Researcher: How does a binder cover a surface that mixes greasy side chains with charged ones, without stranding polar groups away from water? That is the problem at this site on a bacterial M67 family metallopeptidase.

The target sequence is: MKVRISRGILEQIMSEAAADGNEVCGLLLGEGRRIRAIRPAANVAADPARHFELDPAVLIAAYRAARGGGARIIGHYHSHPGGVAVPSATDAACAMADGSLWLIVGGGAARLWVATGEDENARFVEALLDIL

The starting binder, a nanobody, is: QVQLQESGGGLVQPGGSLRLSCAASGSISGIFMMGWYRQAPGKQREQVATIFLDGDADYADSVKGRFTISRDNAKNTVYLQMNSLKPEDTAVYYCNALTLGRRFHMKESWGQGTQVTVSS

Modelled complex:
Amino acid sequence: MKVRISRGILEQIMSEAAADGNEVCGLLLGEGRRIRAIRPAANVAADPARHFELDPAVLIAAYRAARGGGARIIGHYHSHPGGVAVPSATDAACAMADGSLWLIVGGGAARLWVATGEDENARFVEALLDIL
Amino acid sequence: QVQLQESGGGLVQPGGSLRLSCAASGSISGIFMMGWYRQAPGKQREQVATIFLDGDADYADSVKGRFTISRDNAKNTVYLQMNSLKPEDTAVYYCNALTLGRRFHMKESWGQGTQVTVSS
């Protein structure tokens, strides 16, 4: 599976992650297999160096915009400071088998994962980033 | 889990009014939006009105100026005041709620629906 993303969007995500010792996060917006925009969000987790919790205000605002005809939420991104671009045990425990995109940044790399499977027994399948 | 119970539907003449109520119970602390959808026979379910925790409301164009959504946060209940009803408003009206899940997930809950019939 290939998912398209512009170089500019990918560079923005990588730059945000590199500049922060905490996990960064945000929403991926677009359609199907095309990431058209991102919505950066504050990480409001109690321990943001090790975990992320996407600011609910950003999530609610993006949902409002999508219902009003704006860009659809197709997934999220987050970083693993000092780690690798692979879903962690915590990521796996929080995943829903909803086909959403997980763009994970770590170790100087960005890798894309699709949450698939059955409900709370989600598993990750890697997808190719097709940089435009 | 969120349970939604609608009430207030019925039969009314054109130009009349009805007030729908939807009471939420269960795991309600994460609800950030509630609203009303409707489905007429042979048609797809459509949004009628939604209201967010901050009181901001959205309406379908076909009901603007005639319908008003409101929320009683103490009772976890939303209301739909329907005025100047038309035969085109005949439908099953469904209550809907969105709840924040973990990290970035959202969950959607639906009531069983209440019939509104506008006819002479």

Modeller: Every structure here is computed, and every effect on binding comes from a calculation rather than an experiment. Numbering is sequential along each chain, with no antibody scheme. At the start, the binder's CDR1 and CDR2 loops meet a target helix bearing I60, R64 and R67, while CDR3 reaches across to target L54, H76 and D91.

Researcher: Does the first trial, F104W with M106R, make this a better or a worse binder?

Modeller: A better one, by prediction, and both CDR3 substitutions enter the baseline, the best design so far. F104 lies against target L54, H76 and W102. Tryptophan gives up W102 but adds target F52, G75 and S100, and hydrogen bonds to H76. R106 loses methionine's contact with target L59 but stays against Y63 and hydrogen bonds to it. Both side chains combine packing with a hydrogen bond donor, which plausibly suits this mixed surface, though neither can be credited alone.

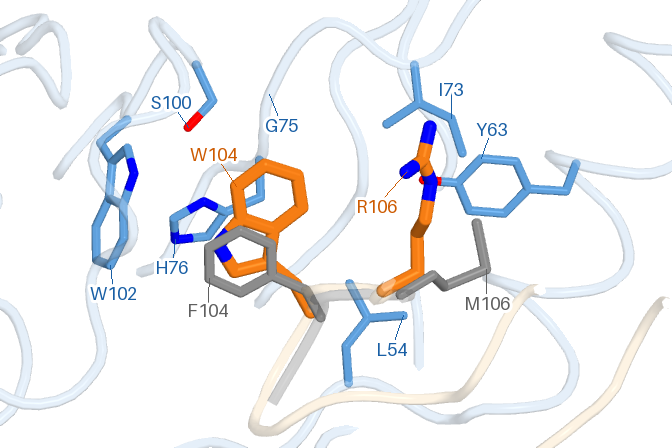
F104W and M106R, with old side chains in gray, new ones in orange, and target residues including L54, Y63 and H76 in blue. Throughout, dashed lines are the polar contacts of just the one model drawn; the text goes by what most predictions agree on, which may be fewer bonds.

Researcher: Suppose I51G and R103A are introduced. Is binding predicted to drop?

Modeller: Yes, steeply, so the baseline stays. In CDR3, R103 forms a salt bridge with target D91, hydrogen bonds to the T90 backbone, and uses its own backbone to bind target E53 and L54. Alanine retains only a contact with target F52. I51 in CDR2 merely grazes target R67 and glycine makes no stable contact, but removing that side chain could loosen the nanobody's fold. Either substitution may contribute.

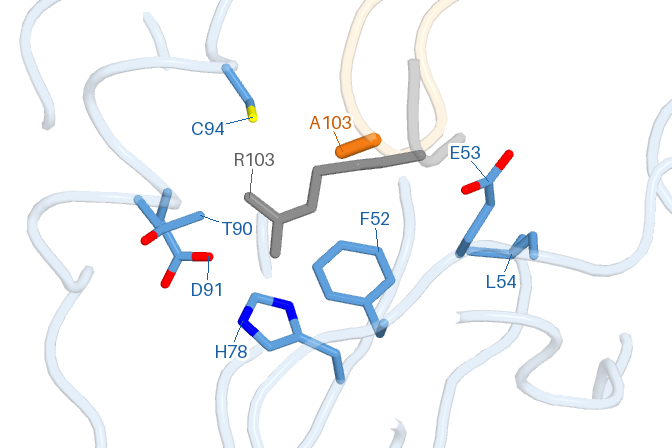
R103A beside target F52, E53, L54, T90 and D91.

Researcher: Do D54Y and W104E give a gain in affinity?

Modeller: No, predicted affinity falls sharply. In the baseline, D54 in CDR2 pairs with target R64, and W104 fills the pocket around target L54, G75 and H76. The variant cannot be placed reliably on the target, so its contacts are unknown. Burying a carboxylate in place of a large ring is probably costly, and tyrosine cannot replace a salt bridge.

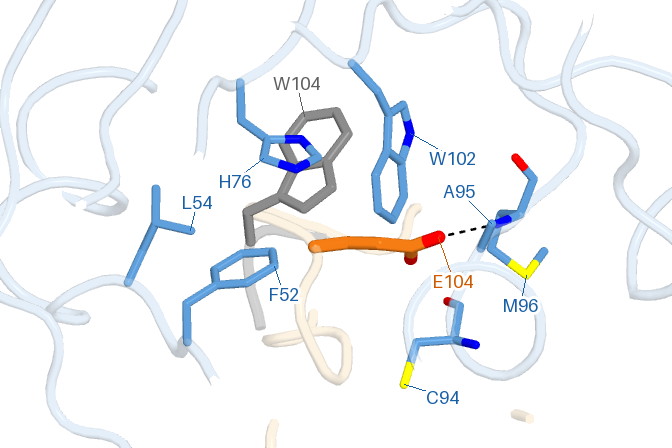
W104E with target F52, L54, H76 and W102.

Researcher: Would you judge the binder better or worse with H105N?

Modeller: Better, in the prediction, and N105 joins the baseline. Histidine at this CDR3 position rests on target A95 and M96. Asparagine keeps the M96 contact and hydrogen bonds to the backbone of target C94, as histidine does in the starting design. The smaller amide may reach that backbone more comfortably in the altered loop. Nearby, binder L98 regains contact with target Y63, and R106 meets target L59.

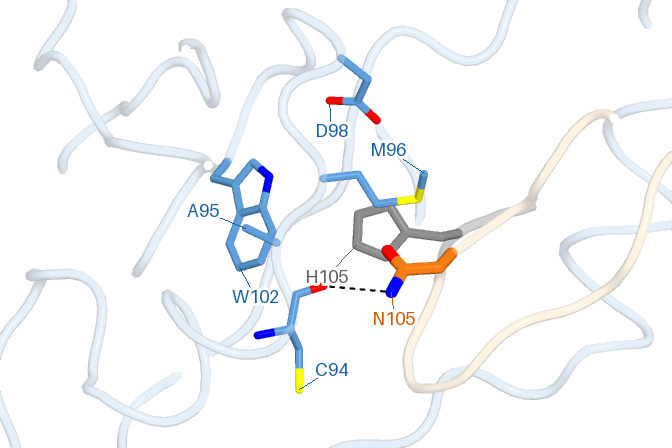
H105N beside target C94, A95 and M96.

Researcher: Assume F32L, F52Y and L100K go in together. Should binding fall?

Modeller: No, it is predicted to rise, and all three are carried forward. In CDR3, K100 preserves leucine's packing against target P56 and L59, adding a salt bridge to E53 and a hydrogen bond to the L54 backbone. Lysine's greasy stem and charged tip seem well matched to that spot. In CDR1, L32 touches target L59 and I60, where phenylalanine touches I60 and Y63. In CDR2, Y52 keeps target I60 and R64 but leaves Y63 and R67. Lysine offers the clearest explanation, although this trial does not isolate it.

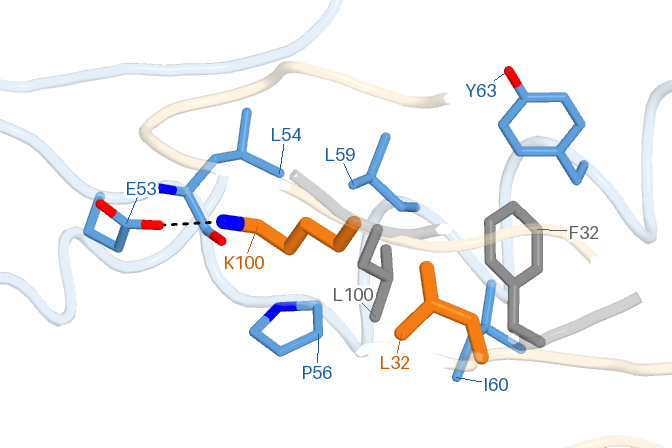
L100K and F32L with target E53, L54, P56, L59 and I60.

Researcher: Is N105I an affinity-raising substitution?

Modeller: No, it lowers predicted affinity, so N105 stays. Isoleucine still lies against target M96, but its side chain cannot hydrogen bond to the target's C94 backbone. Together with H105N, this suggests that the polar link matters more here than extra hydrophobic bulk.

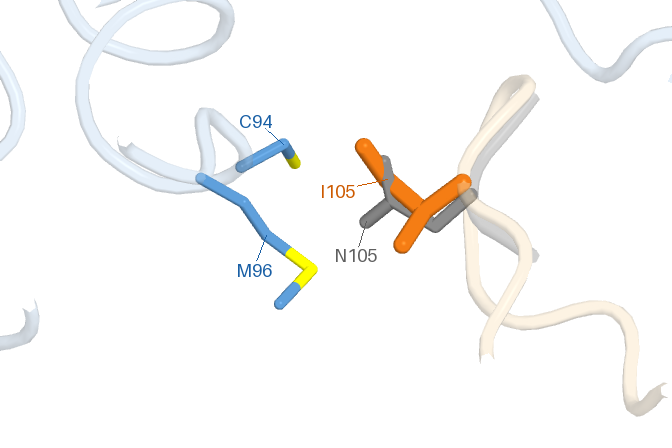
N105I next to target C94 and M96.

Researcher: Do T50R, Y52L and R106Y make a stronger or a weaker binder?

Modeller: A much weaker one is predicted. T50 in CDR2 hydrogen bonds to target R67, whereas R50 presses against target R64, bringing positive charges together. L52 keeps target I60 but loses R64. Y106 contacts target L59 and I73, giving up arginine's packing and hydrogen bond with Y63, which binder E108 takes over. Repulsion and reduced cover of the helix may both contribute.

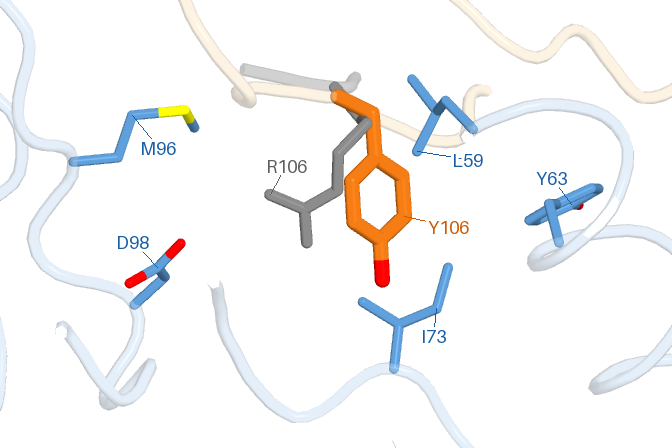
R106Y among target L59, Y63 and I73.

Researcher: With A57T, R102P and W104F, is binding expected to drop?

Modeller: Yes, a drop is predicted. Position 57 in CDR2 only brushes target R64 with either side chain, and position 102 in CDR3 remains at the fringe near target E53. Phenylalanine at 104 keeps target G75 and H76 but loses F52, L54, S100 and the hydrogen bond to H76. A less completely filled pocket is the likeliest cause, though the other substitutions could play a part.

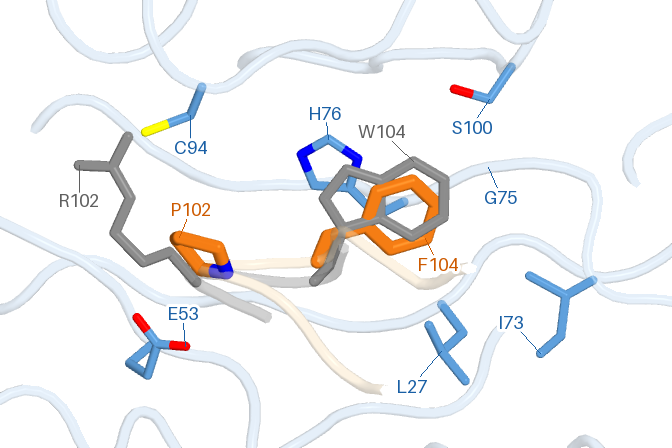
W104F and R102P with target E53, G75, H76 and S100.

Researcher: Does G101A improve affinity?

Modeller: No, computed affinity is about the same, and the baseline keeps glycine. Either residue at this CDR3 position only skims target E53. Binder Y52 gains a hydrogen bond to target R67, while K100 loses its bond to the target's L54 backbone. There appears to be room for a methyl group, but little for it to do.

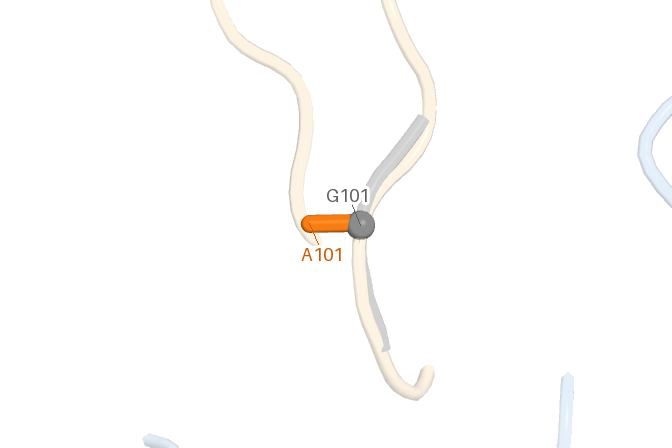
G101A, with no target residue near enough to be drawn.

Researcher: Is the binder better or worse with G30S, D56G and R102P?

Modeller: Neither; it is predicted to stay comparable, and the baseline is unchanged. Position 30 in CDR1 has no lasting target contact before or after, and P102, like arginine, only brushes target E53 and C94. D56G removes CDR2 packing and a salt bridge with target R64, so that bridge seems dispensable, perhaps because binder D58 also pairs with R64. Proline being tolerated here also points toward W104F as the cause of the earlier drop.

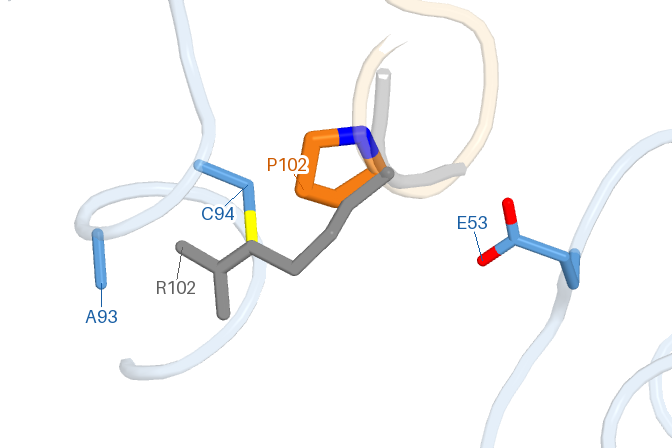
R102P near target E53, A93 and C94.

Researcher: If L53A, D58S and W104L are introduced, does predicted binding decline?

Modeller: Yes, a large decline is predicted. In CDR2, A53 hardly reaches target I60, which leucine covers, and S58 loses aspartate's salt bridge with target R64. L104 still meets target L54, G75 and H76, but lacks tryptophan's hydrogen bond and its reach to target F52 and S100. Binder R103 also loses its backbone pairing with target L54. Shrinking side chains in both loops probably loosens the whole fit.

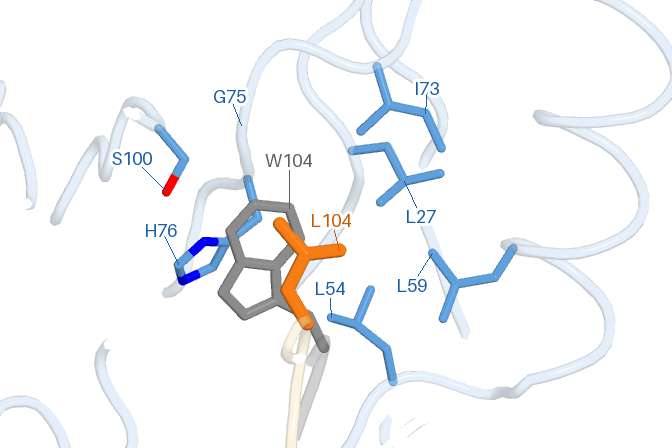
W104L with target L54, G75, H76 and S100.

Researcher: Is there an affinity gain from Y52E, R103I and W104I?

Modeller: No, modelled affinity is greatly reduced. No dependable bound arrangement emerges, so I can only reason from the baseline. There Y52 covers target I60 and R64, R103 pairs with target D91, and W104 hydrogen bonds to target H76. Isoleucine can supply neither polar interaction, and glutamate would put a charge beside the hydrophobic I60.

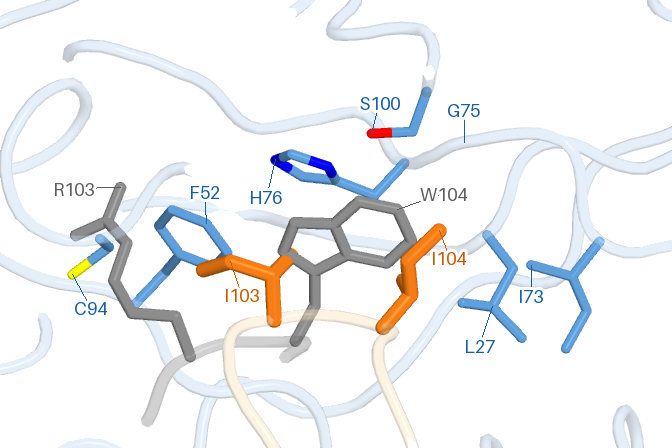
W104I and R103I with target F52, G75, H76 and C94.

Researcher: Does L98D alone turn this into a better or a worse binder?

Modeller: A far worse one, according to the prediction. L98 in CDR3 sits against the ring of target Y63. Aspartate trades that for a salt bridge with target R67. Meanwhile binder R106 ends up close to the like-charged R67 and loses target L59. I infer that the new ion pair cannot repay the lost packing, the nearby repulsion and the cost of taking a carboxylate out of water.

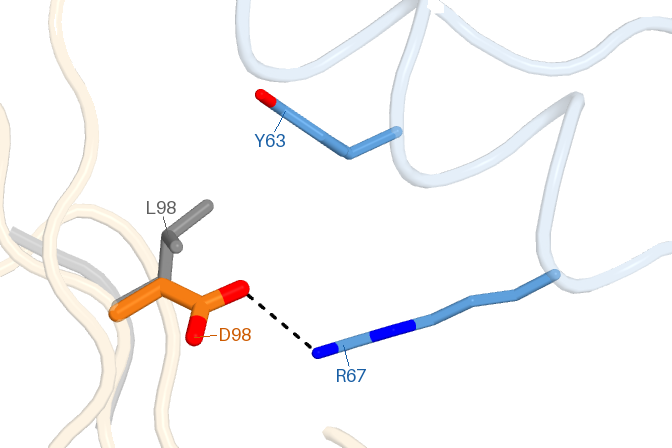
L98D beside target Y63 and R67.

Researcher: Take T50R, D58F and R103S together. Is binding expected to weaken?

Modeller: Yes, it is predicted to weaken greatly. R50 again loses threonine's hydrogen bond to target R67, but here it only grazes Y63, so repulsion from target R64 cannot be a general explanation. F58 exchanges the salt bridge with target R64 for packing against R67. S103 keeps arginine's backbone hydrogen bonds and its contacts with target F52 and C94, yet loses the D91 salt bridge. That hints that the charge at 103 matters, though the CDR2 substitutions may share the cost.

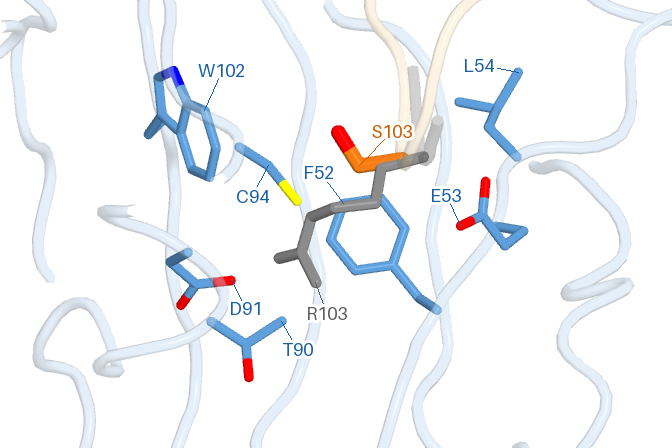
R103S with target F52, E53, L54, D91 and C94.

Researcher: Do T50P, Y52L and R106P raise affinity?

Modeller: No, computed affinity is much lower. P50 loses the hydrogen bond to target R67, L52 keeps target I60 without R64, and P106 keeps target L59 but lets go of Y63. Proline also restricts the backbone and lacks an amide hydrogen, so it may distort these segments. That would fit binder R103 losing its backbone bond to target E53.

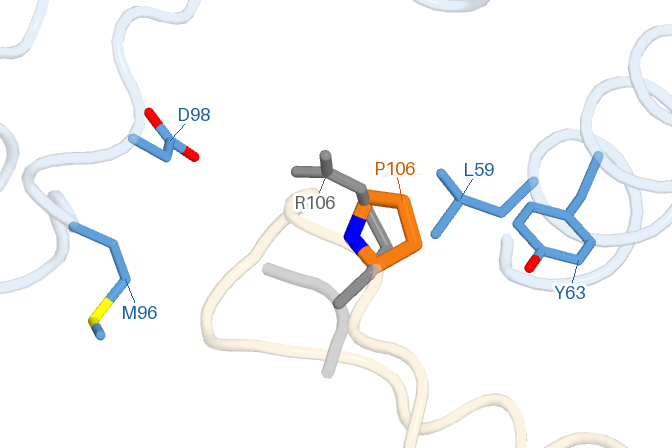
R106P near target L59, Y63 and M96.

Researcher: Which design comes out best overall?

Modeller: The one carrying F32L, F52Y, L100K, F104W, H105N and M106R. It is predicted to bind far better than the start, and its interface is modelled with confidence.

Its sequence is: QVQLQESGGGLVQPGGSLRLSCAASGSISGILMMGWYRQAPGKQREQVATIYLDGDADYADSVKGRFTISRDNAKNTVYLQMNSLKPEDTAVYYCNALTKGRRWNRKESWGQGTQVTVSS

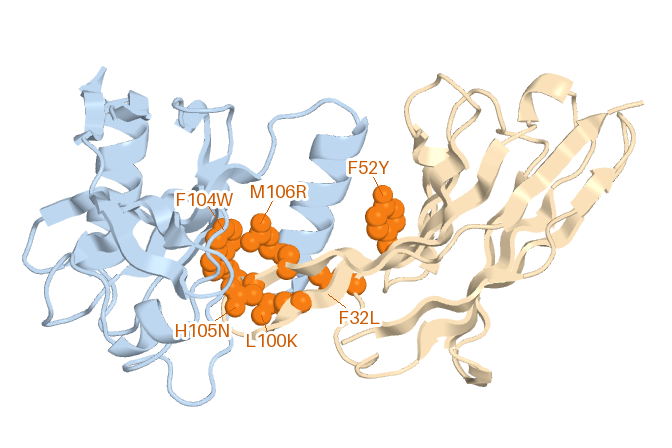
The whole final complex, with the target pale blue, the binder pale orange and the side chains that differ from the start as orange spheres.

Researcher: What does this target want from a binder?

Modeller: The predictions favor a CDR3 whose side chains both pack and make polar bonds. That means tryptophan at 104 in the pocket by target H76, arginine at 103 for target D91, lysine at 100 for target E53, and arginine at 106 along target Y63. Those preferences are inferred from combined substitutions. Single substitutions give firmer support to a small amide at 105, bonding to the target's C94 backbone, and to leucine over aspartate at 98, against target Y63.

Along the helix, they favor hydrophobic or aromatic residues at binder 32, 33, 52 and 53 around target I60, hydroxyl groups at 37 and 50 for target R67, and an acidic residue near target R64. Binder positions 30, 56, 101 and 102 appear more forgiving. They disfavor a carboxylate at 98, a purely hydrophobic side chain at 105, and combinations that shrink 103 or 104, put arginine at 50, or place proline at 50 and 106.